Student: The target is an acyl carrier protein from Actinomycetota: MTTVAEPAQLHDLIADVLDLDPGTVTDADTPATLPAWTSLRHLQLVVTLEEVYAVSFAYEEVRDVPSIGFLRDLLRGKGAAV

The starting antibody Fv, numbered sequentially along each chain, is: VH: EVQLEQSGAELMKPGASVKISCKATGYILTDYPLEWIKQRPGHSLEWIGEIAFLYGKIYYNEKVKGKVTFTADASSNTAYMQLSSLTSEDSAVYYCARNHGQASYWGQGTTLTVSS VL: DIELTQSPATLSVTPGDSVSLSCRASQSIKSFLHWYQQKSHESPRLLIKYASISMSGIPSRFSGSGSGTDFTLSINSVETEDFGVYFCQQLYKFPFTFGGGTKLDIK

Predicted structure:
Amino acid sequence: MTTVAEPAQLHDLIADVLDLDPGTVTDADTPATLPAWTSLRHLQLVVTLEEVYAVSFAYEEVRDVPSIGFLRDLLRGKGAAV
Amino acid sequence: EVQLEQSGAELMKPGASVKISCKATGYILTDYPLEWIKQRPGHSLEWIGEIAFLYGKIYYNEKVKGKVTFTADASSNTAYMQLSSLTSEDSAVYYCARNHGQASYWGQGTTLTVSS
Amino acid sequence: DIELTQSPATLSVTPGDSVSLSCRASQSIKSFLHWYQQKSHESPRLLIKYASISMSGIPSRFSGSGSGTDFTLSINSVETEDFGVYFCQQLYKFPFTFGGGTKLDIK
Repeated sequence: MTTVAEPAQLHDLIADVLDLDPGTVTDADTPATLPAWTSLRHLQLVVTLEEVYAVSFAYEEVRDVPSIGFLRDLLRGKGAAV
Repeated sequence: EVQLEQSGAELMKPGASVKISCKATGYILTDYPLEWIKQRPGHSLEWIGEIAFLYGKIYYNEKVKGKVTFTADASSNTAYMQLSSLTSEDSAVYYCARNHGQASYWGQGTTLTVSS
Repeated sequence: DIELTQSPATLSVTPGDSVSLSCRASQSIKSFLHWYQQKSHESPRLLIKYASISMSGIPSRFSGSGSGTDFTLSINSVETEDFGVYFCQQLYKFPFTFGGGTKLDIK
């Protein structure tokens, strides 16, 4: 399930979980640049990504995610078309 | 301002138990995982484990299973590490740390000495 | 357990020198490597997350690189405050093991 706008699809999903406007999230964003990316919202994000992309994360993989680009790389490593 | 303040040095006999505290100020303890690290004199750092509060999980190094117990008291914003059945190999400096996020915070260390 | 081998064990330099510290993993840990500094009589402090991401407040002369099994901490123009011991730690697989450390000494 690959789309032409892969970066925008992941970014829009993350924006939705974080209750941010579409198009406001980039791969360079971090928990420091997105104050809405709290520890609780991070847990919600992990669960959502597992469901949408049909992947499973070990705790050590997602315990401290430094950027959105890092999440994209994790998803790609699990075979997700992001 | 974020700080982790640990309880003071302990001198213990073999076979005893000890509880080291780590009080957080400047943030809510249960919002971030908290790590515990051991450092024996002349040795490297050793990861003991961490409390992942929001996940409701505690992770221990397999080498310390049965010796170490992590607990926390949200009302006092304080985490604890209990070590049981002390031996001389437990003599070390013990640190609590929050390394999650963009900044690193460590307690000042608690020196434990176990001697006959 | 994943082993981390740091080299050299001791590195003696003059302030102003540029140095590289090596950390080698016994298996691929992707980019899941942290670098710590511990000065004499102090708690460790985290310098670099995930091979290359500097923590807030860390001087720009510190940088990290590498992935897989071979990692480098670079210090451009060492200052007197940089002397101490540097540790790497993998965060790929429990237990999150540390390397043995590299001591950075004044020459």

Tutor: All structures and binding effects here come from computation, not measurement.

Student: The first candidate has heavy Y59A and G101A with light K93R and F94V. What do the old residues touch?

Tutor: Heavy Tyr59 and light Phe94 lie against target Tyr59, with Phe94 also reaching target Glu60. Heavy Gly101 hydrogen-bonds through its backbone to target Asp64, and light Lys93 grazes Glu60. The candidate is predicted to bind much worse, with no reliable pose. Removing two rings around target Tyr59 may be the cost.

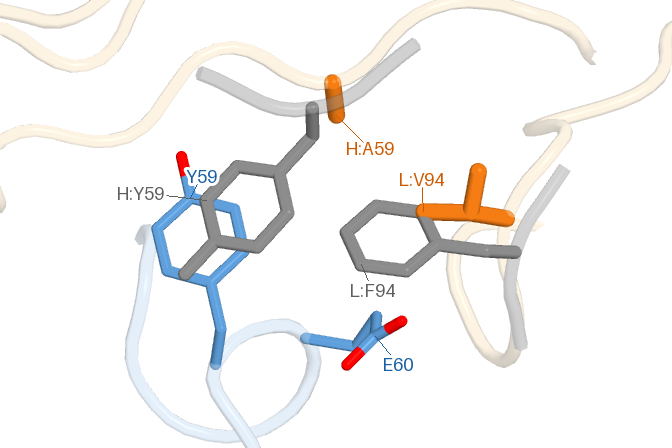
Light F94V and heavy Y59A by target Tyr59 and Glu60, with old side chains gray, new ones orange and target residues blue. Only one of the repeated predictions is pictured each time, with dashes for its possible hydrogen bonds; a bond that most other predictions lack is treated as absent in the text.

Student: What about heavy P33L, A52G and Y55F? All three sites meet target Tyr59, Pro33 only faintly, and Tyr55 also touches target Leu43.

Tutor: This is predicted to bind better and becomes the baseline. Leu33 reaches target Arg63, Gly52 loses most of its contact, and Phe55 adds target Val62. Heavy Leu54 gains target His42 and Leu43, though heavy His100 loses its hydrogen bonds to Arg63's side chain. More nonpolar packing on the helices probably helps.

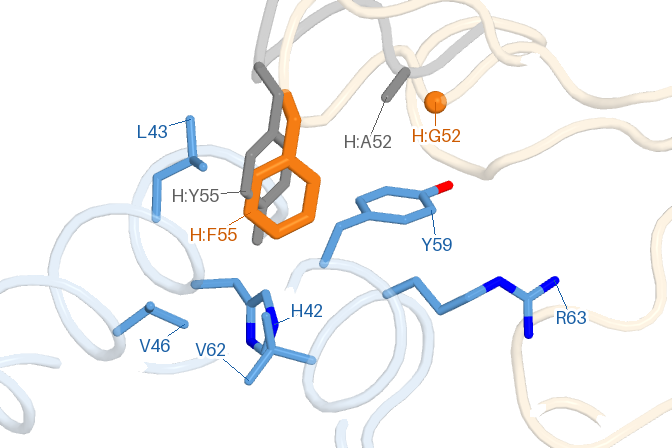
Heavy Y55F and A52G near target Leu43, Tyr59 and Val62.

Student: Next come heavy G101F in CDR-H3, where glycine now just brushes target Asp64, and light F96L in CDR-L3, where the ring rests on target Glu60 and Arg63.

Tutor: Predicted binding is much worse. The antibody docks differently, with Phe101 on target Leu43 and Val46 and Leu96 on target Leu40. Adding bulk in one loop while trimming another may upset the original fit.

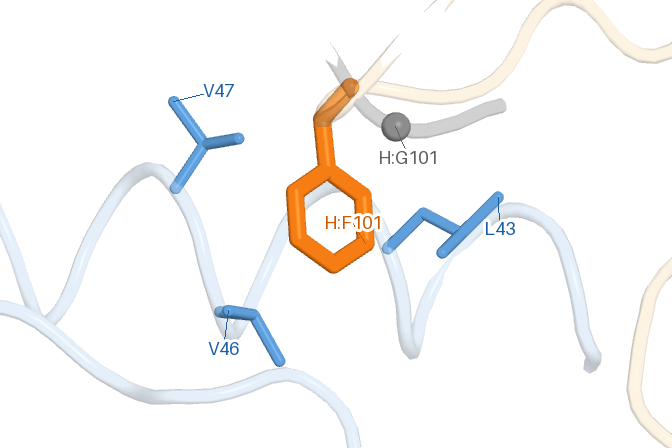
Heavy G101F near target Leu43, Val46 and Val47.

Student: And heavy L33F with light Y50H and L91N? Leu33 touches target Arg63, and Leu91 grazes it and Glu60. Tyr50 hydrogen-bonds to the backbone of target Asp64 and covers Pro66 and Phe70.

Tutor: They are predicted to bind much worse, and no dependable pose emerges. Histidine may cover that nonpolar patch less well than tyrosine.

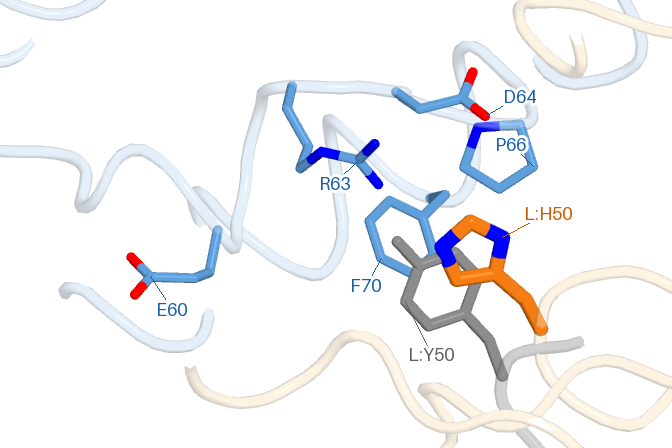
Light Y50H near target Asp64, Pro66 and Phe70.

Student: Suppose we take heavy L54M with light L91T and F94W. Leu54 lies along target Ser39, His42 and Leu43, Phe94 on target Tyr59 and Glu60, and Leu91 at the fringe.

Tutor: That candidate is predicted to bind much worse. Its placement is uncertain, so contacts offer no explanation, though tryptophan could be too large there.

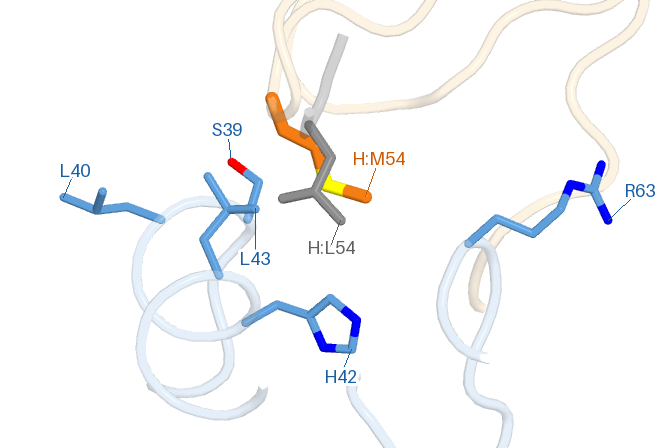
Heavy L54M near target Ser39, His42 and Leu43.

Student: How do heavy F55W and light F96D fare? The heavy ring meets target Leu43, Tyr59 and Val62, the light one target Glu60 and Arg63.

Tutor: The pair is predicted to bind much worse, without a settled pose. Aspartate might attract Arg63, but it also removes a ring and brings negative charge near Glu60.

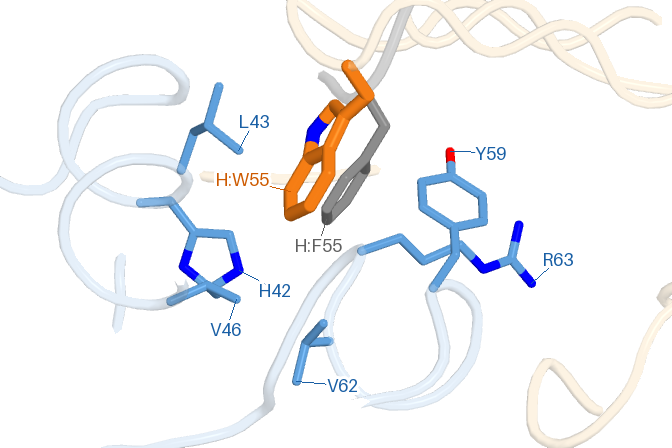
Heavy F55W near target Leu43, Tyr59 and Val62.

Student: Take heavy L29F, L33P, H100F and G101L. Leu29 has no lasting contact, Leu33 touches target Arg63, His100 leans on target Asp64, and Gly101 skims it.

Tutor: Again the antibody is predicted to bind much worse and cannot be placed reliably. Two greasy side chains may sit poorly beside the charged Arg63 and Asp64.

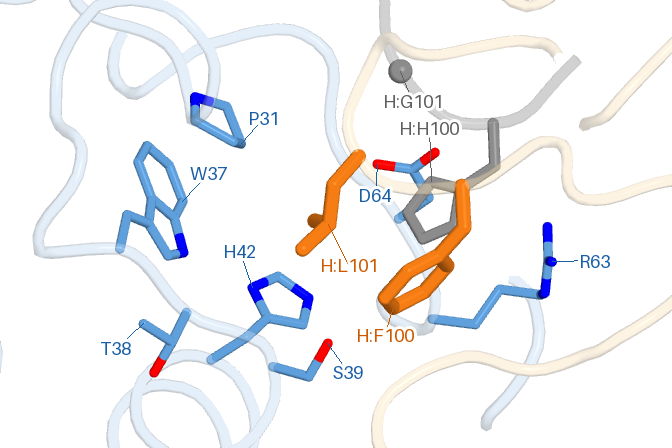
Heavy G101L and H100F near target His42, Arg63 and Asp64.

Student: What of heavy G52A and light K93R? The old residues only graze target Tyr59 and Glu60, respectively.

Tutor: Together they are predicted to bind better, and both join the baseline. Ala52 restores packing against Tyr59, while Arg93 remains peripheral. The methyl group filling a small gap is the likelier reason, though neither replacement appears alone.

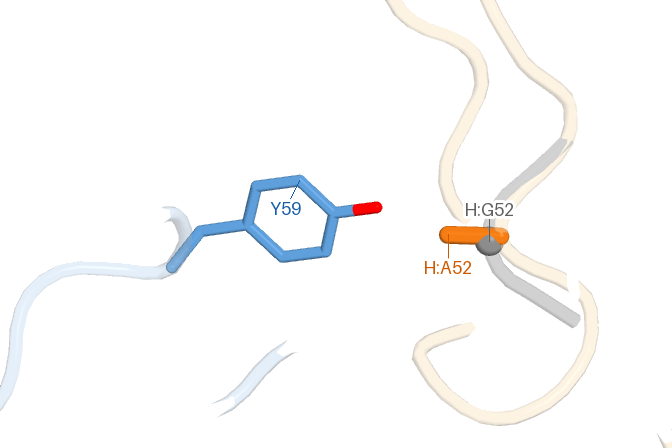
Heavy G52A beside target Tyr59.

Student: Now consider heavy G101F and Q102Y with light F96L. Gly101 skims target Asp64, Gln102 touches target Ala32, and Phe96 meets target Glu60 and Arg63.

Tutor: This combination is predicted to bind worse. Phe101 reaches target Pro31, Trp37, Thr38, Ser39 and His42, and Tyr102 covers Pro31 and Ala32. However, Leu96 hardly reaches Arg63, and heavy Leu54 trades His42 and Leu43 for target Leu40. Those losses may outweigh the gains.

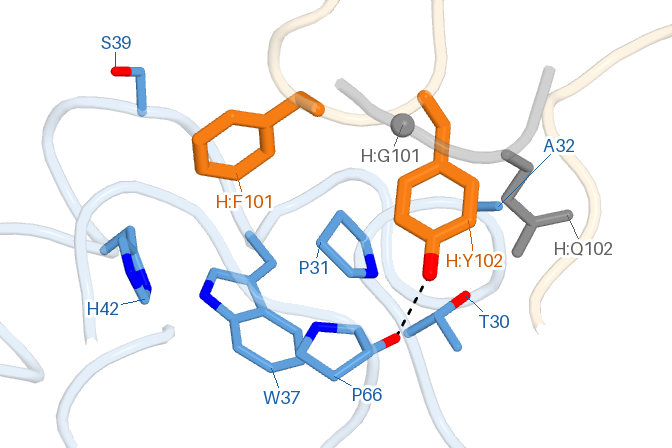
Heavy G101F and Q102Y near target Pro31, Ala32 and His42.

Student: What if heavy Q102Y and light F96L come with heavy L33P, which replaces the leucine on target Arg63?

Tutor: The design is predicted to bind much worse, with no trustworthy pose. Shrinking both Leu33 and Phe96 may leave Arg63 poorly enclosed.

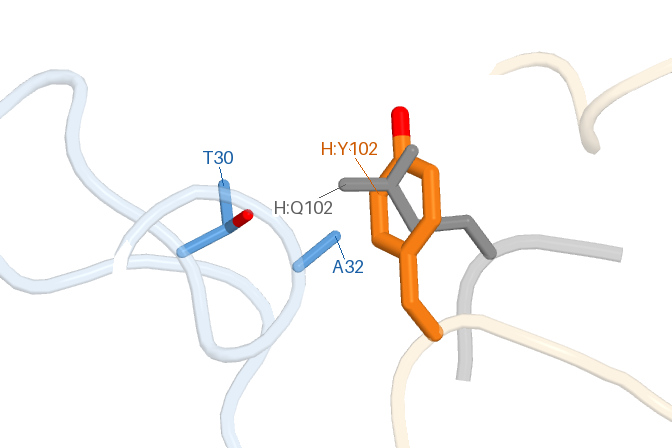
Heavy Q102Y near target Thr30 and Ala32.

Student: Another candidate has heavy L33P, F55Y and Q102Y with light R93K. Leu33 touches target Arg63, Phe55 spans target Leu43, Tyr59, Val62 and Arg63, Gln102 meets Ala32, and Arg93 grazes Glu60.

Tutor: It is predicted to bind much worse. Pro33 leaves Arg63, Tyr55 keeps only Leu43 and Tyr59, and Lys93 has no stable contact. Tyr102 still touches just Ala32, so it seems to offer little compensation.

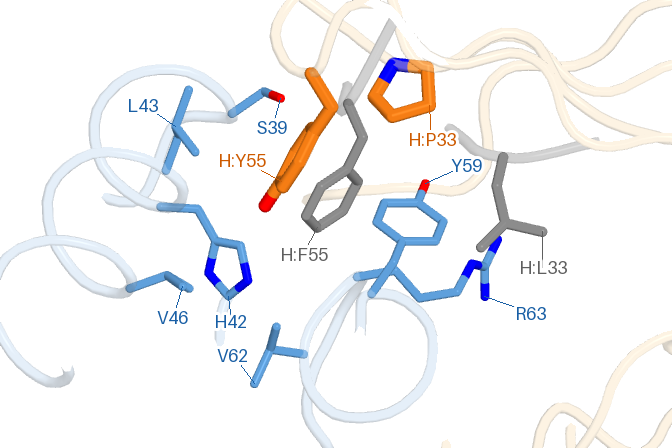
Heavy F55Y and L33P near target Leu43, Tyr59 and Arg63.

Student: How about heavy E50W, L54I and H100D with light Y50I? Glu50 forms a salt bridge with target Arg63 and hydrogen-bonds to target Tyr59. Leu54 lies along the target's Ser39 helix, His100 on Asp64, and Tyr50 across Asp64, Pro66 and Phe70.

Tutor: Binding is predicted to be much worse, and the pose is unresolved. Losing the salt bridge and placing aspartate beside Asp64 are both plausible causes.

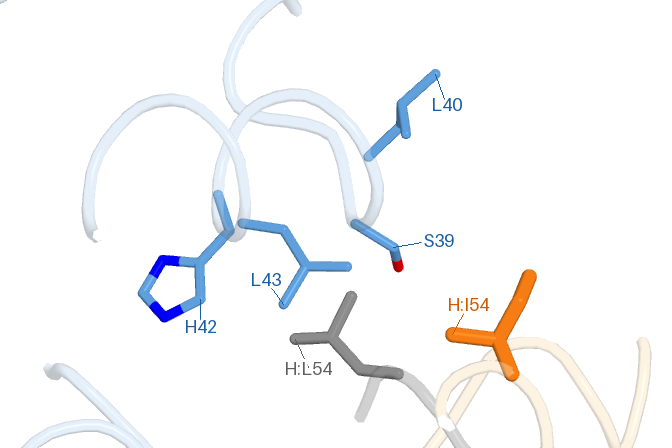
Heavy L54I near target Ser39, His42 and Leu43.

Student: Next are heavy L33P, F55Y, G101F and Q102Y, at those same sites facing target Arg63, Leu43 and Tyr59, Asp64, and Ala32.

Tutor: This set is predicted to bind better and becomes the baseline. Pro33 and Tyr55 again give up contacts, but Phe101 nestles against target Pro31, Ser39, His42 and Val65, and its backbone hydrogen-bonds to Asp64. Tyr102 now spans target Thr30, Pro31, Ala32 and Pro66, hydrogen-bonding to Pro66's backbone. The two rings appear to cooperate, although this differs from the earlier candidate with Pro33, Tyr55 and Tyr102 by light Arg93 as well as Phe101.

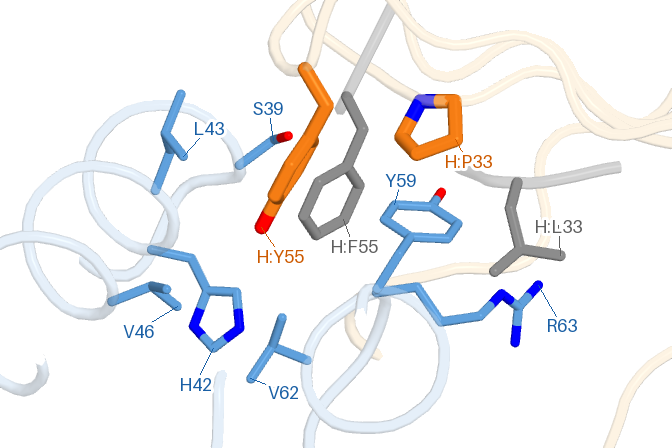
Heavy F55Y and L33P near target Ser39, Leu43 and Tyr59.

Student: What happens with heavy A103E and S104D plus light F96L? Neither heavy residue has a lasting target contact, and Phe96 rests on target Arg63.

Tutor: The candidate is predicted to bind better, so all three carry forward. The acids make no steady contact and Leu96 only brushes Arg63. Yet light Phe94 gains Arg63 and a backbone hydrogen bond to target Glu60, and heavy Asp31 reaches target Leu40. The benefit may be indirect, and since F96L also appears in weaker candidates, its effect probably depends on context.

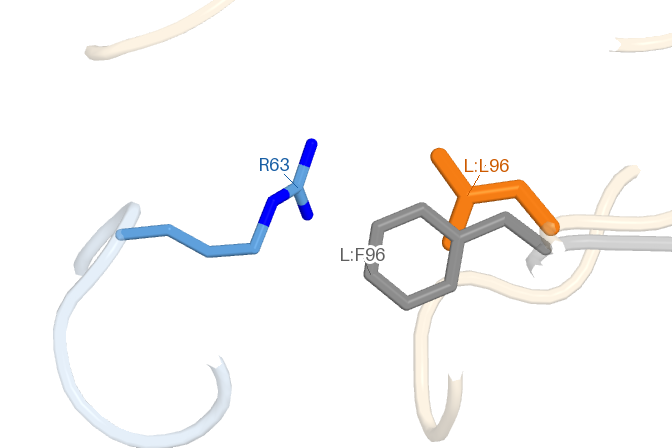
Light F96L beside target Arg63.

Student: And heavy D31E with light Y50A and F94L? Asp31 hydrogen-bonds through its backbone to target Ser39 and touches Leu40. Tyr50 bonds to target Asp64 and covers Val65 and Pro66, while Phe94 spans target Tyr59, Glu60 and Arg63.

Tutor: These are predicted to bind much worse. The pose changes: Glu31 pairs with Arg63, Leu94 moves to Leu40, and Ala50 loses contact. The two light rings probably help hold the original orientation.

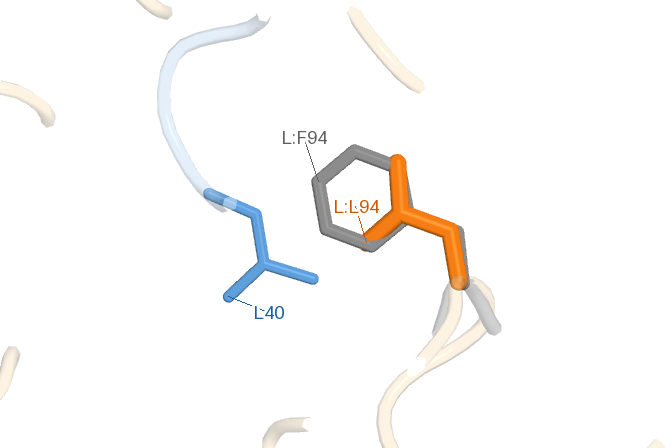
Light F94L near target Leu40.

Student: Consider heavy A52L and Y102S with light F94L and L96F. Ala52 touches target Tyr59, Tyr102 bridges the target's Pro31 and Pro66 loops, Phe94 covers Tyr59, Glu60 and Arg63, and Leu96 grazes Arg63.

Tutor: The result is predicted to bind much worse. Leu52 still meets Tyr59, but heavy Tyr55 loses it. Ser102 keeps only target Ala32, and Leu94 only Glu60. Phe96 picks up Tyr59, Glu60 and Arg63, apparently too little to offset two lost rings.

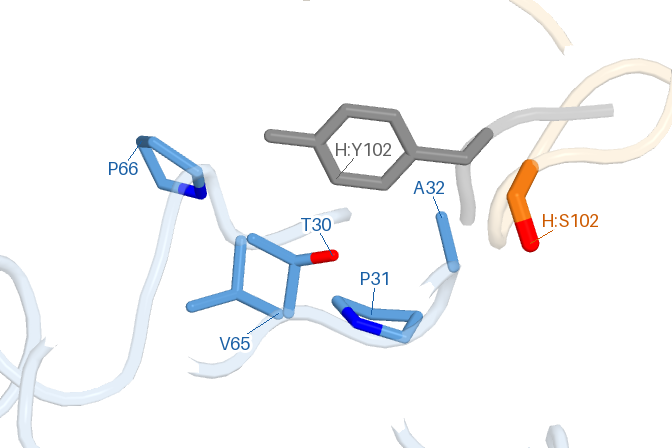
Heavy Y102S near target Pro31, Ala32 and Pro66.

Student: What about heavy E50D with light F32S and Y50H? Glu50 holds target Tyr59 and Arg63, Phe32 covers target Pro66 and Phe70, and Tyr50 meets Asp64, Val65 and Pro66.

Tutor: Here too the design is predicted to bind much worse. Asp50 preserves glutamate's interactions, and His50 bonds to Asp64's backbone and touches Pro66 and Phe70. Ser32 loses contact, which suggests thinner cover on that nonpolar patch is the problem.

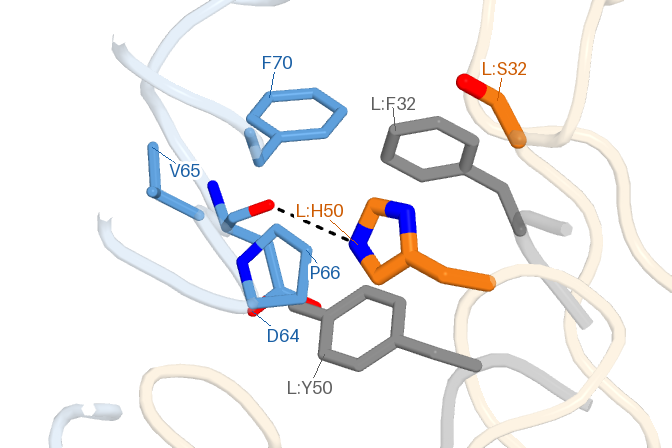
Light Y50H and F32S near target Asp64, Pro66 and Phe70.

Student: And heavy Y32Q, E50N, A52P and Y59R? Tyr32 touches target Ser39, the other three meet target Tyr59, and Glu50 also pairs with target Arg63.

Tutor: They are predicted to bind much worse, leaving no credible pose. Removing an acid and adding an arginine probably disfavors Arg63, and proline may distort CDR-H2.

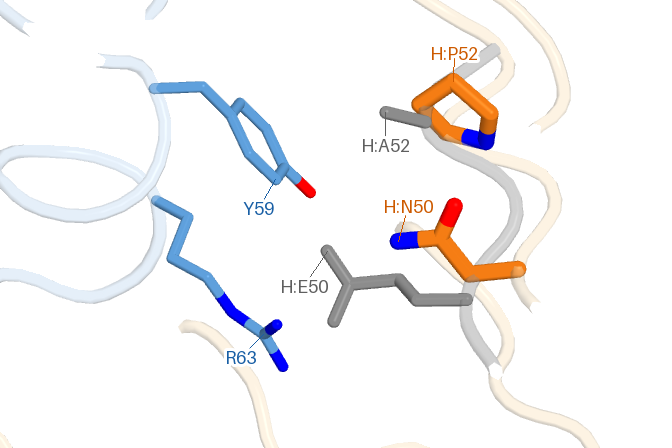
Heavy E50N and A52P near target Tyr59 and Arg63.

Student: Which design comes out best overall?

Tutor: The current baseline, which differs from the start by heavy G101F, Q102Y, A103E and S104D and light K93R and F96L. It is predicted to bind much better than the start, with a confidently modelled interface: VH: EVQLEQSGAELMKPGASVKISCKATGYILTDYPLEWIKQRPGHSLEWIGEIAFLYGKIYYNEKVKGKVTFTADASSNTAYMQLSSLTSEDSAVYYCARNHFYEDYWGQGTTLTVSS VL: DIELTQSPATLSVTPGDSVSLSCRASQSIKSFLHWYQQKSHESPRLLIKYASISMSGIPSRFSGSGSGTDFTLSINSVETEDFGVYFCQQLYRFPLTFGGGTKLDIK

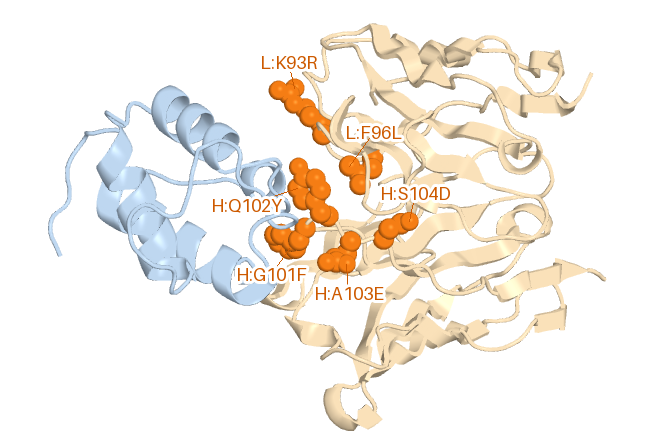
The final complex, with the target pale blue, the binder pale orange and side chains that differ from the start as orange spheres.

Student: So what does this target want from a binder?

Tutor: The predictions favor aromatic packing around a few charge pairs. Heavy Glu35 and Glu50 pair with target Arg63, and light Lys49 with target Asp64. Target Tyr59 suits a small heavy Ala52 among the rings of heavy Tyr55, heavy Tyr59 and light Phe94, while heavy Leu54 packs on the neighboring helix. Heavy Phe101 and Tyr102 together span the target's loops from Pro31 to Pro66, and light Phe32 and Tyr50 cover the Pro66 and Phe70 patch.

They disfavor shrinking those rings, removing the acid at heavy position 50, or adding acids beside target Glu60 and Asp64. Because the replacements all come in groups, these preferences are inferences, and a side chain that helps in one setting may not help in another.